Side-chain swaps in a minibinder against a bacterial nuclear transport factor 2 family protein

Target, a bacterial nuclear transport factor 2 family protein: MDATRDSTQPSWTASKEDAAFIHREWDSRTRAQDLDGLLDLYLPDAVLESPLVPRVLDQRSGVLTGHAQLRTFFERGTSGRPNDLVRWHRTEHYQFNGHTLIWEYPRRTPDGDQVDLVEVMDLIGPKIAHHRIYWGWFAAPLLTRSGS

Starting binder, 73 residues: DDDDDDYIYLLPYRFRNDDGQIVIILFHVYRDDDDGELHIRYMRILIFNDDDSFDIIELDGYDFNFDLDDLDL

The site centred on the target strand from Arg132 to Gly136, which paired with the binder's first strand. Around it lay the target's Glu49 and Pro51, a loop carrying Arg60, helical residues from Trp137 onward, and a patch formed by Gln95, Phe96, Asn97, Thr100 and Ile102. All complexes were modelled, so the structures and binding outcomes are predictions, not measurements. Each step was built on and compared with the best design so far, termed the reference.

1. The first step combined L10D and F48I. In the binder's first strand, Leu10 lay against target Glu49, Pro51, Ile133 and Tyr134, while Phe48, in the third, touched target Gln95. Predicted binding was reduced, and no reliable pose emerged. A carboxylate beside Glu49 was plausibly repelled, although the two swaps could not be separated.

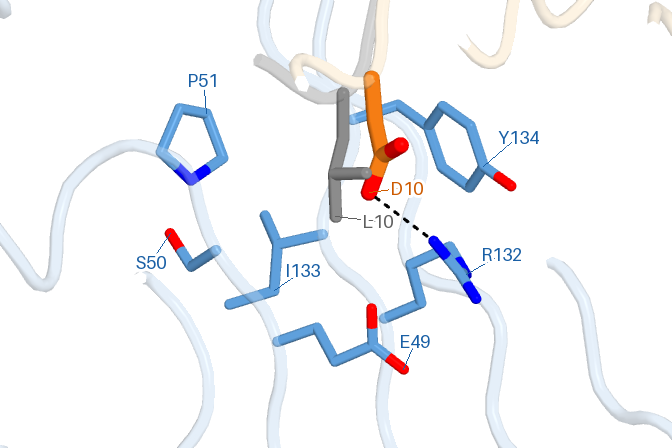
L10D near target Glu49, Pro51 and Tyr134, with the old side chain gray, the new one orange and target residues blue. In every panel, a dashed line is a polar contact in that particular model; the text goes by what most predictions agree on, which may be fewer bonds.

2. F54L altered the binder's fourth strand, where Phe54 covered the target patch of Gln95, Phe96, Asn97, Thr100 and Ile102. The variant underperformed in silico and could not be placed with confidence. Leucine preserved hydrophobicity, suggesting that the ring's size and flat shape also mattered.

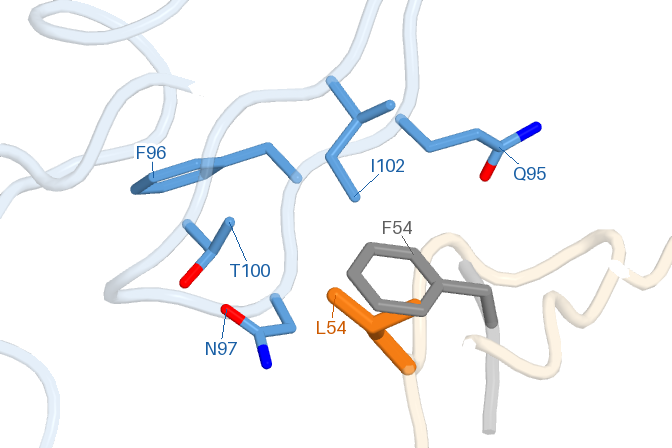
F54L beside target Gln95, Phe96 and Ile102.

3. F54E put a carboxylate in place of the same ring on the target's Gln95 to Ile102 patch. Predicted affinity decreased, again without a dependable pose. The patch offered no positive partner, which probably made a charge costly to bury.

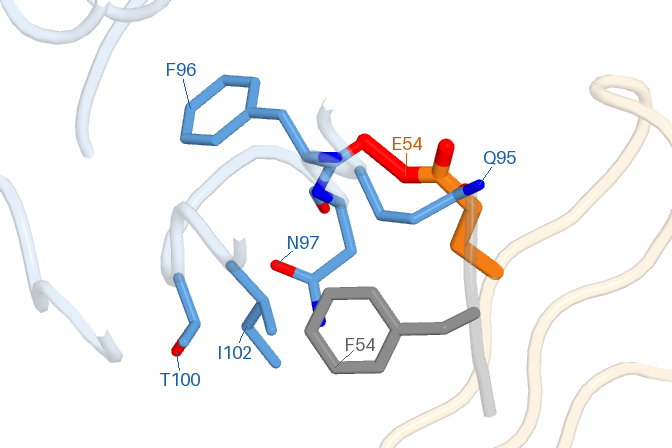
F54E with target Gln95, Asn97 and Ile102.

4. D4P changed a binder loop residue without steady target contact, and L10K replaced the leucine beside target Glu49 and Pro51. The pair outperformed the start in silico and became the reference. Lys10 formed a salt bridge with Glu49 and retained the backbone hydrogen bond to target Trp135. Pro4 rested on target Arg60, and binder Tyr7 gained contacts with target Pro51 and Pro54. Charge complementarity was a likely contributor, but neither swap was tested alone.

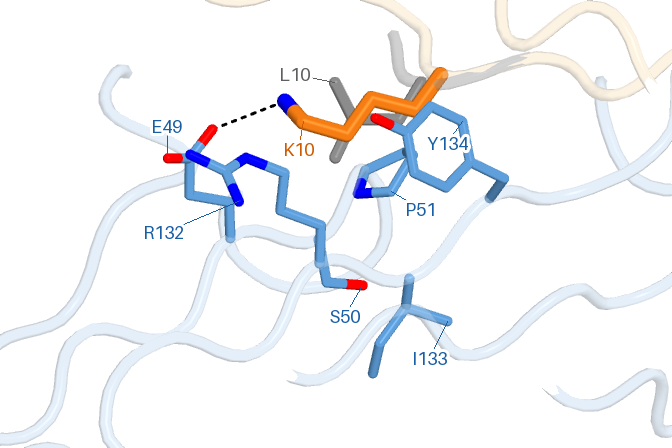
L10K among target Glu49, Pro51 and Arg132.

5. P12A removed a first-strand proline that touched target Val118, Tyr134, Trp135 and Gly136. Predicted binding was improved, and the swap was carried forward. Ala12 still met Val118 and now made backbone hydrogen bonds with target Trp135 and Trp137, while binder Leu11 gained packing on target Trp135 and Ala140. Proline lacks an amide hydrogen, so replacing it probably allowed the strand pairing to extend.

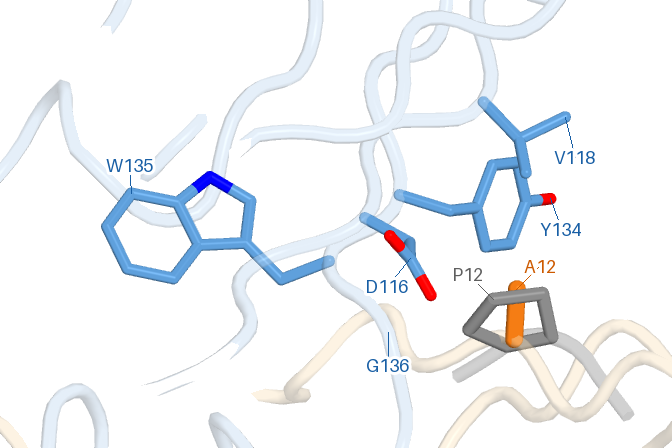
P12A near target Val118, Trp135 and Gly136.

6. H28D was paired with F66V. Binder His28, in the second strand, leaned on and hydrogen-bonded to target Tyr134, whereas Phe66, in a loop, had no lasting contact. Predicted affinity increased, and both swaps entered the reference. Asp28 only grazed Tyr134, and Val66 reached target Trp137. That nonpolar contact may have helped, but the contacts did not clearly explain the gain.

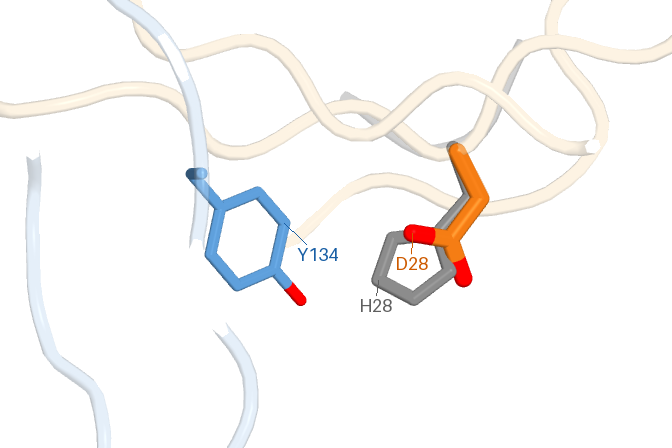
H28D beside target Tyr134.

7. I22V shortened a second-strand binder residue with no steady target contact, and L71H replaced a tail leucine resting on target Trp137. Predicted binding was essentially unchanged, so the reference stood. Neither new residue engaged the target consistently, implying that the leucine's contact had contributed little.

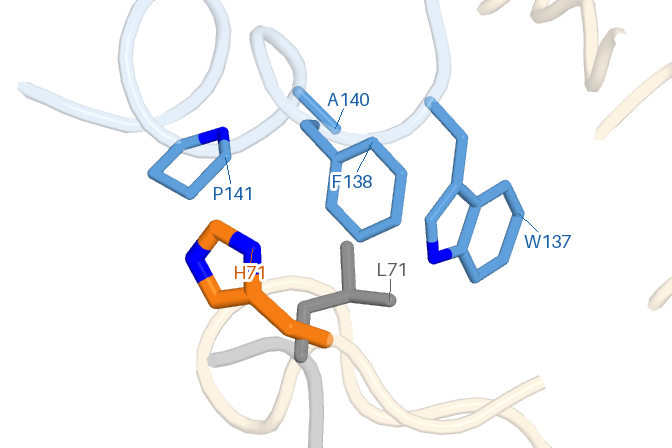
L71H near target Trp137, Phe138 and Pro141.

8. F54N exchanged the binder ring spanning target Gln95 to Ile102 for a small amide. Predicted affinity decreased sharply. Asn54 touched only Gln95, and the backbone hydrogen bond between binder Asp52 and target Phe96 disappeared, while binder Tyr7 gained bonds to the target backbone at Ser50 and Gly62. The ring thus seemed both to cover the patch and to hold the adjoining backbone in place.

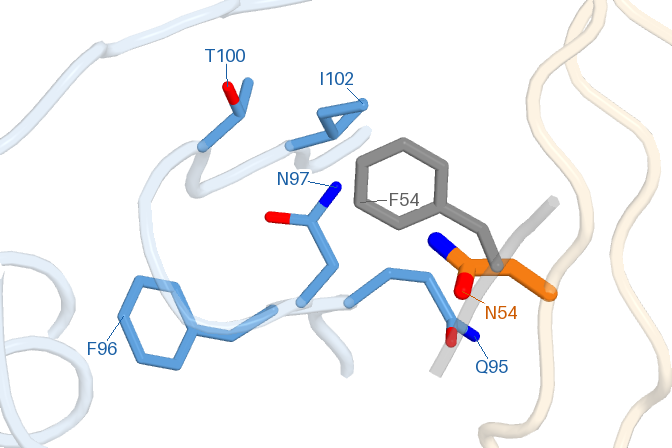
F54N with target Gln95, Phe96 and Thr100.

9. L11S and L71I were made together. Binder Leu11 contacted target Trp135, Trp137 and Ala140, and Leu71 also touched Trp137. The variant performed about as well as the reference in silico and was not adopted. Ser11 hydrogen-bonded to the backbone of Trp135 and Trp137, and Ile71 stayed on Trp137. New polar bonds may have offset packing lost here and at binder positions 12 to 14.

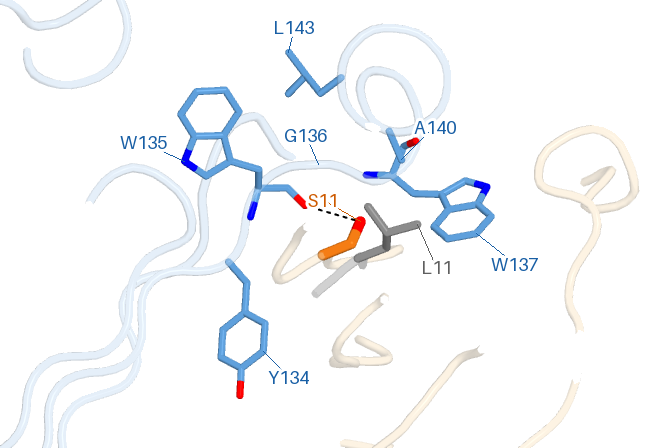
L11S among target Trp135, Trp137 and Ala140.

10. A12I enlarged the binder alanine next to target Val118, while F54N again removed the ring from the Gln95 patch. The design underperformed by a wide margin in silico and yielded no trustworthy pose. Because F54N alone had caused a large predicted loss, little could be inferred about isoleucine.

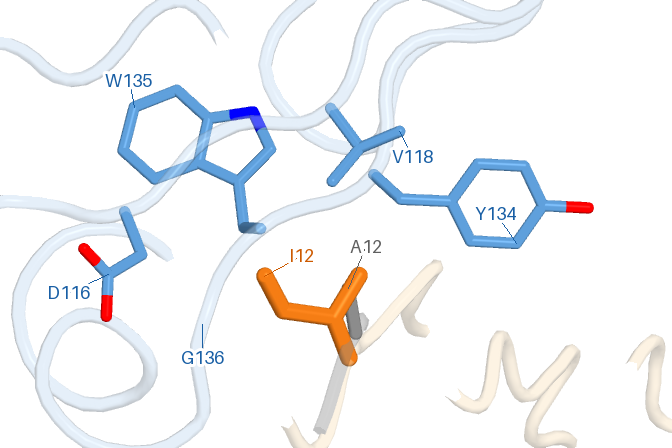
A12I near target Val118, Tyr134 and Trp135.

11. F48D and F54V replaced two binder rings, both touching target Gln95 and Ile102, with Phe54 extending to Phe96, Asn97 and Thr100. Predicted binding was reduced. Asp48 had no stable contact, Val54 kept only Gln95, and binder Asp52 again lost its bond to Phe96. Binder Ile56 moved onto Ile102, but apparently could not compensate for the uncovered surface.

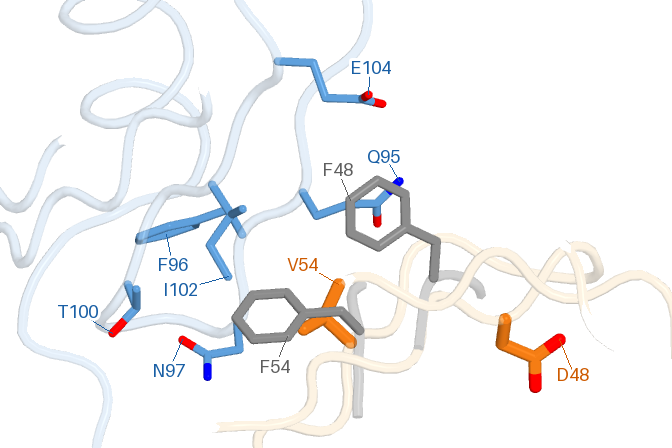
F48D and F54V facing target Gln95, Phe96 and Ile102.

12. L26A trimmed a second-strand binder leucine lying on target Tyr134, and F54W enlarged the ring on the Gln95 patch. Predicted affinity decreased greatly, and the placement of the binder was uncertain. Tryptophan may have been too bulky, although lost packing on Tyr134 could also have been responsible.

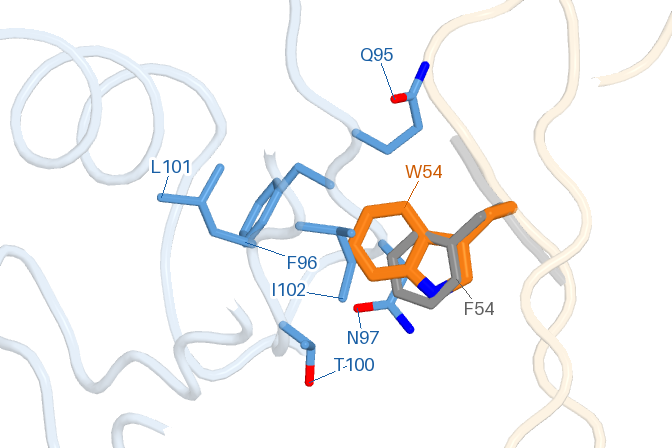
F54W laid onto the earlier design's pose, with target Gln95, Leu101 and Ile102.

13. L11H changed the binder leucine against target Trp135, Trp137 and Ala140, and F54K put a flexible cation in place of the ring over target Ile102. Predicted binding was much reduced, with no credible pose. Given the earlier results at position 54, lysine was the likelier cause, though histidine was not tested separately.

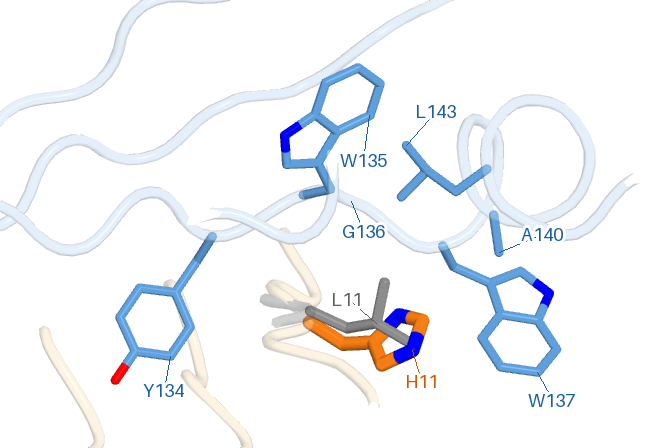
L11H beside target Trp135, Trp137 and Leu143.

14. K10M removed the binder charge that paired with target Glu49 and lay near Arg132, while A12V added bulk beside target Val118. The variant underperformed in silico. Both residues kept their backbone bonds and packed more widely, Met10 reaching target Ser50 and Pro51, and Val12 reaching Tyr134 and Trp135. The extra packing seemingly did not repay the lost salt bridge, though valine may have carried its own cost.

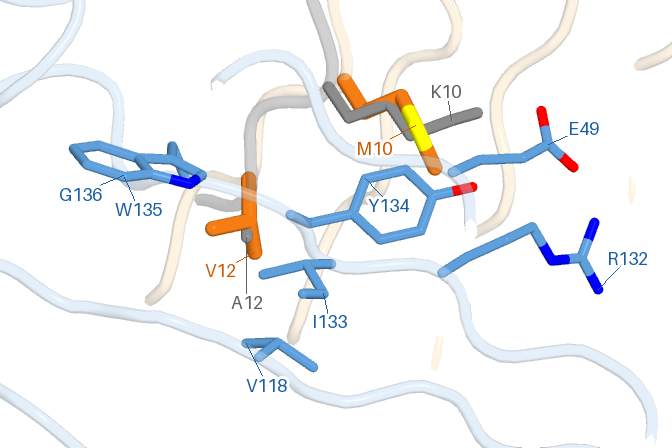
K10M and A12V with target Glu49, Val118 and Tyr134.

15. K10Q replaced the binder lysine bridging to target Glu49, and F27M replaced a second-strand ring on target Trp137. Predicted affinity decreased. Gln10 hydrogen-bonded to the backbone of target Ser50 but could form no salt bridge, and Met27 remained on Trp137. As in step 14, the result pointed to the positive charge, without excluding the accompanying swap.

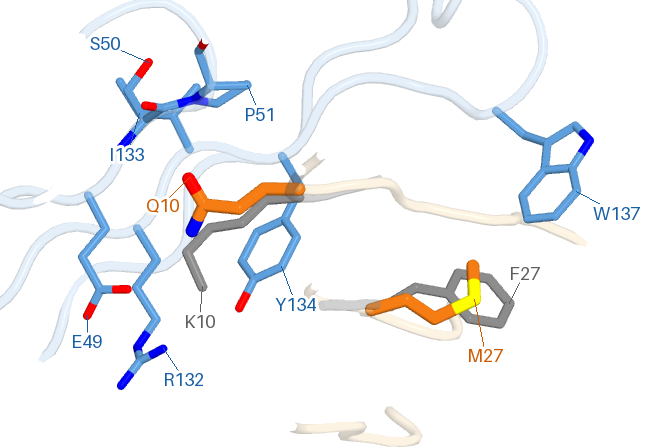
K10Q and F27M with target Glu49, Ser50 and Trp137.

16. L68F and L71M altered binder tail leucines that touched target Ala140 and Trp137, respectively. Predicted binding was little changed, and the reference was retained. Phe68 contacted both of those residues and Met71 stayed on Trp137, suggesting that this surface accepted varied nonpolar side chains without rewarding added bulk.

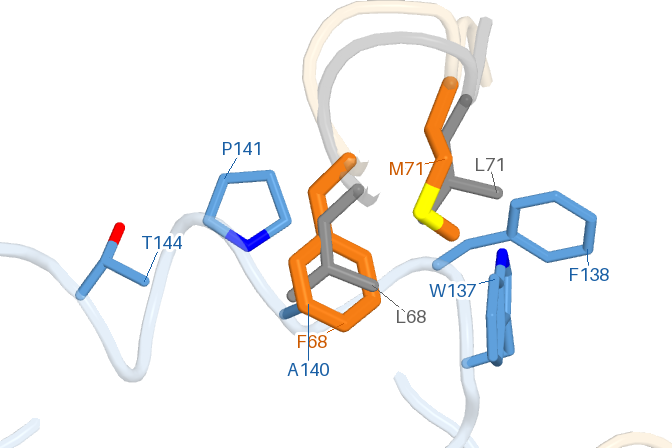
L68F and L71M near target Trp137, Ala140 and Thr144.

17. F27Y added a hydroxyl to the binder ring on target Trp137, and F54E again introduced an acid over target Gln95 to Ile102. The design underperformed heavily in silico. The pose shifted, Glu54 held only Gln95, and the bond from binder Asp52 to target Phe96 was lost. Tyr27 still met Trp137, leaving F54E, already unfavourable alone, as the probable main cause.

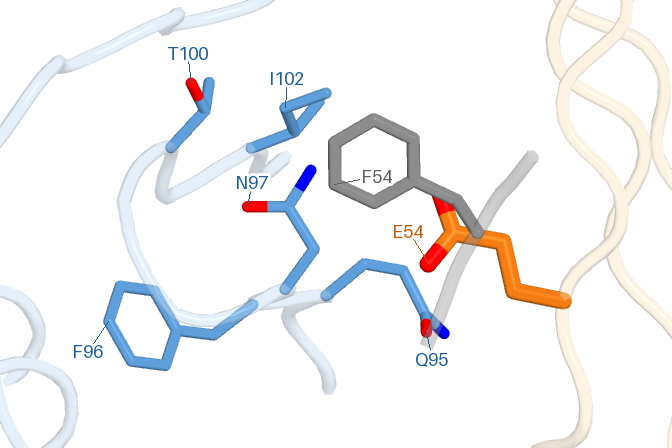
F54E beside target Gln95, Phe96 and Ile102.

18. Y7S shrank a binder loop residue that only brushed target Arg60, and F48L replaced the ring on target Gln95 and Ile102. Predicted binding was improved, making this the new reference. Ser7 formed a backbone hydrogen bond with target Gly62, and binder Asp2 and Asp6 gained bonds to the target's Arg60 backbone and Ser61, respectively. Leu48 kept only Gln95. The smaller serine may have let the two loops settle together, although its effect was not isolated.

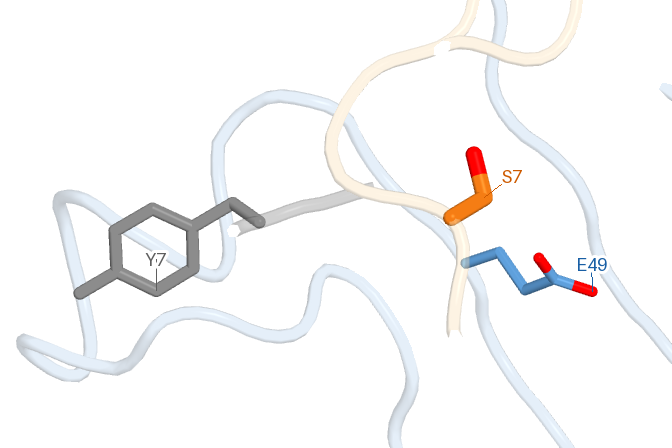
Y7S near target Glu49, with the old binder laid onto the new pose.

The design from step 18 was the best overall. It carried D4P, Y7S, L10K, P12A, H28D, F48L and F66V, had a confidently modelled interface, and far outperformed the start in silico.

Final binder: DDDPDDSIYKLAYRFRNDDGQIVIILFDVYRDDDDGELHIRYMRILILNDDDSFDIIELDGYDFNVDLDDLDL

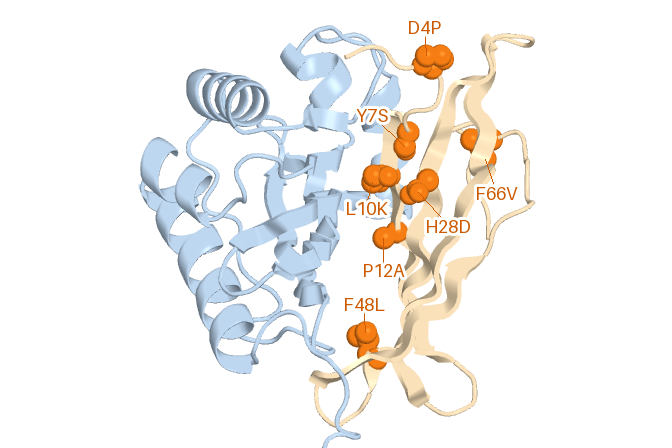
The final complex, with the target pale blue, the binder pale orange and side chains differing from the start as orange spheres.

Against this target, the predictions favoured above all a phenylalanine at binder position 54, covering the target's Gln95 to Ile102 patch beside the backbone bond from binder Asp52 to target Phe96. Every design that replaced it did worse, whether with an aliphatic, polar, charged or larger aromatic residue, although only leucine, glutamate and asparagine were tested alone. The predictions also favoured a first strand able to pair with target Trp135 and Trp137, with alanine rather than proline at position 12 and lysine at position 10 facing target Glu49. Acidic or neutral residues at position 10 appeared less suitable, though each came with another swap.

At the margins, the best modelled design had a small serine at binder position 7 beside the target's Arg60 to Gly62 loop, leucine at 48 and valine at 66, and it did without the histidine at 28, but these preferences rested on paired swaps. Binder positions 11, 68 and 71, near target Trp137, tolerated several replacements, and extra bulk in the tail brought no predicted benefit.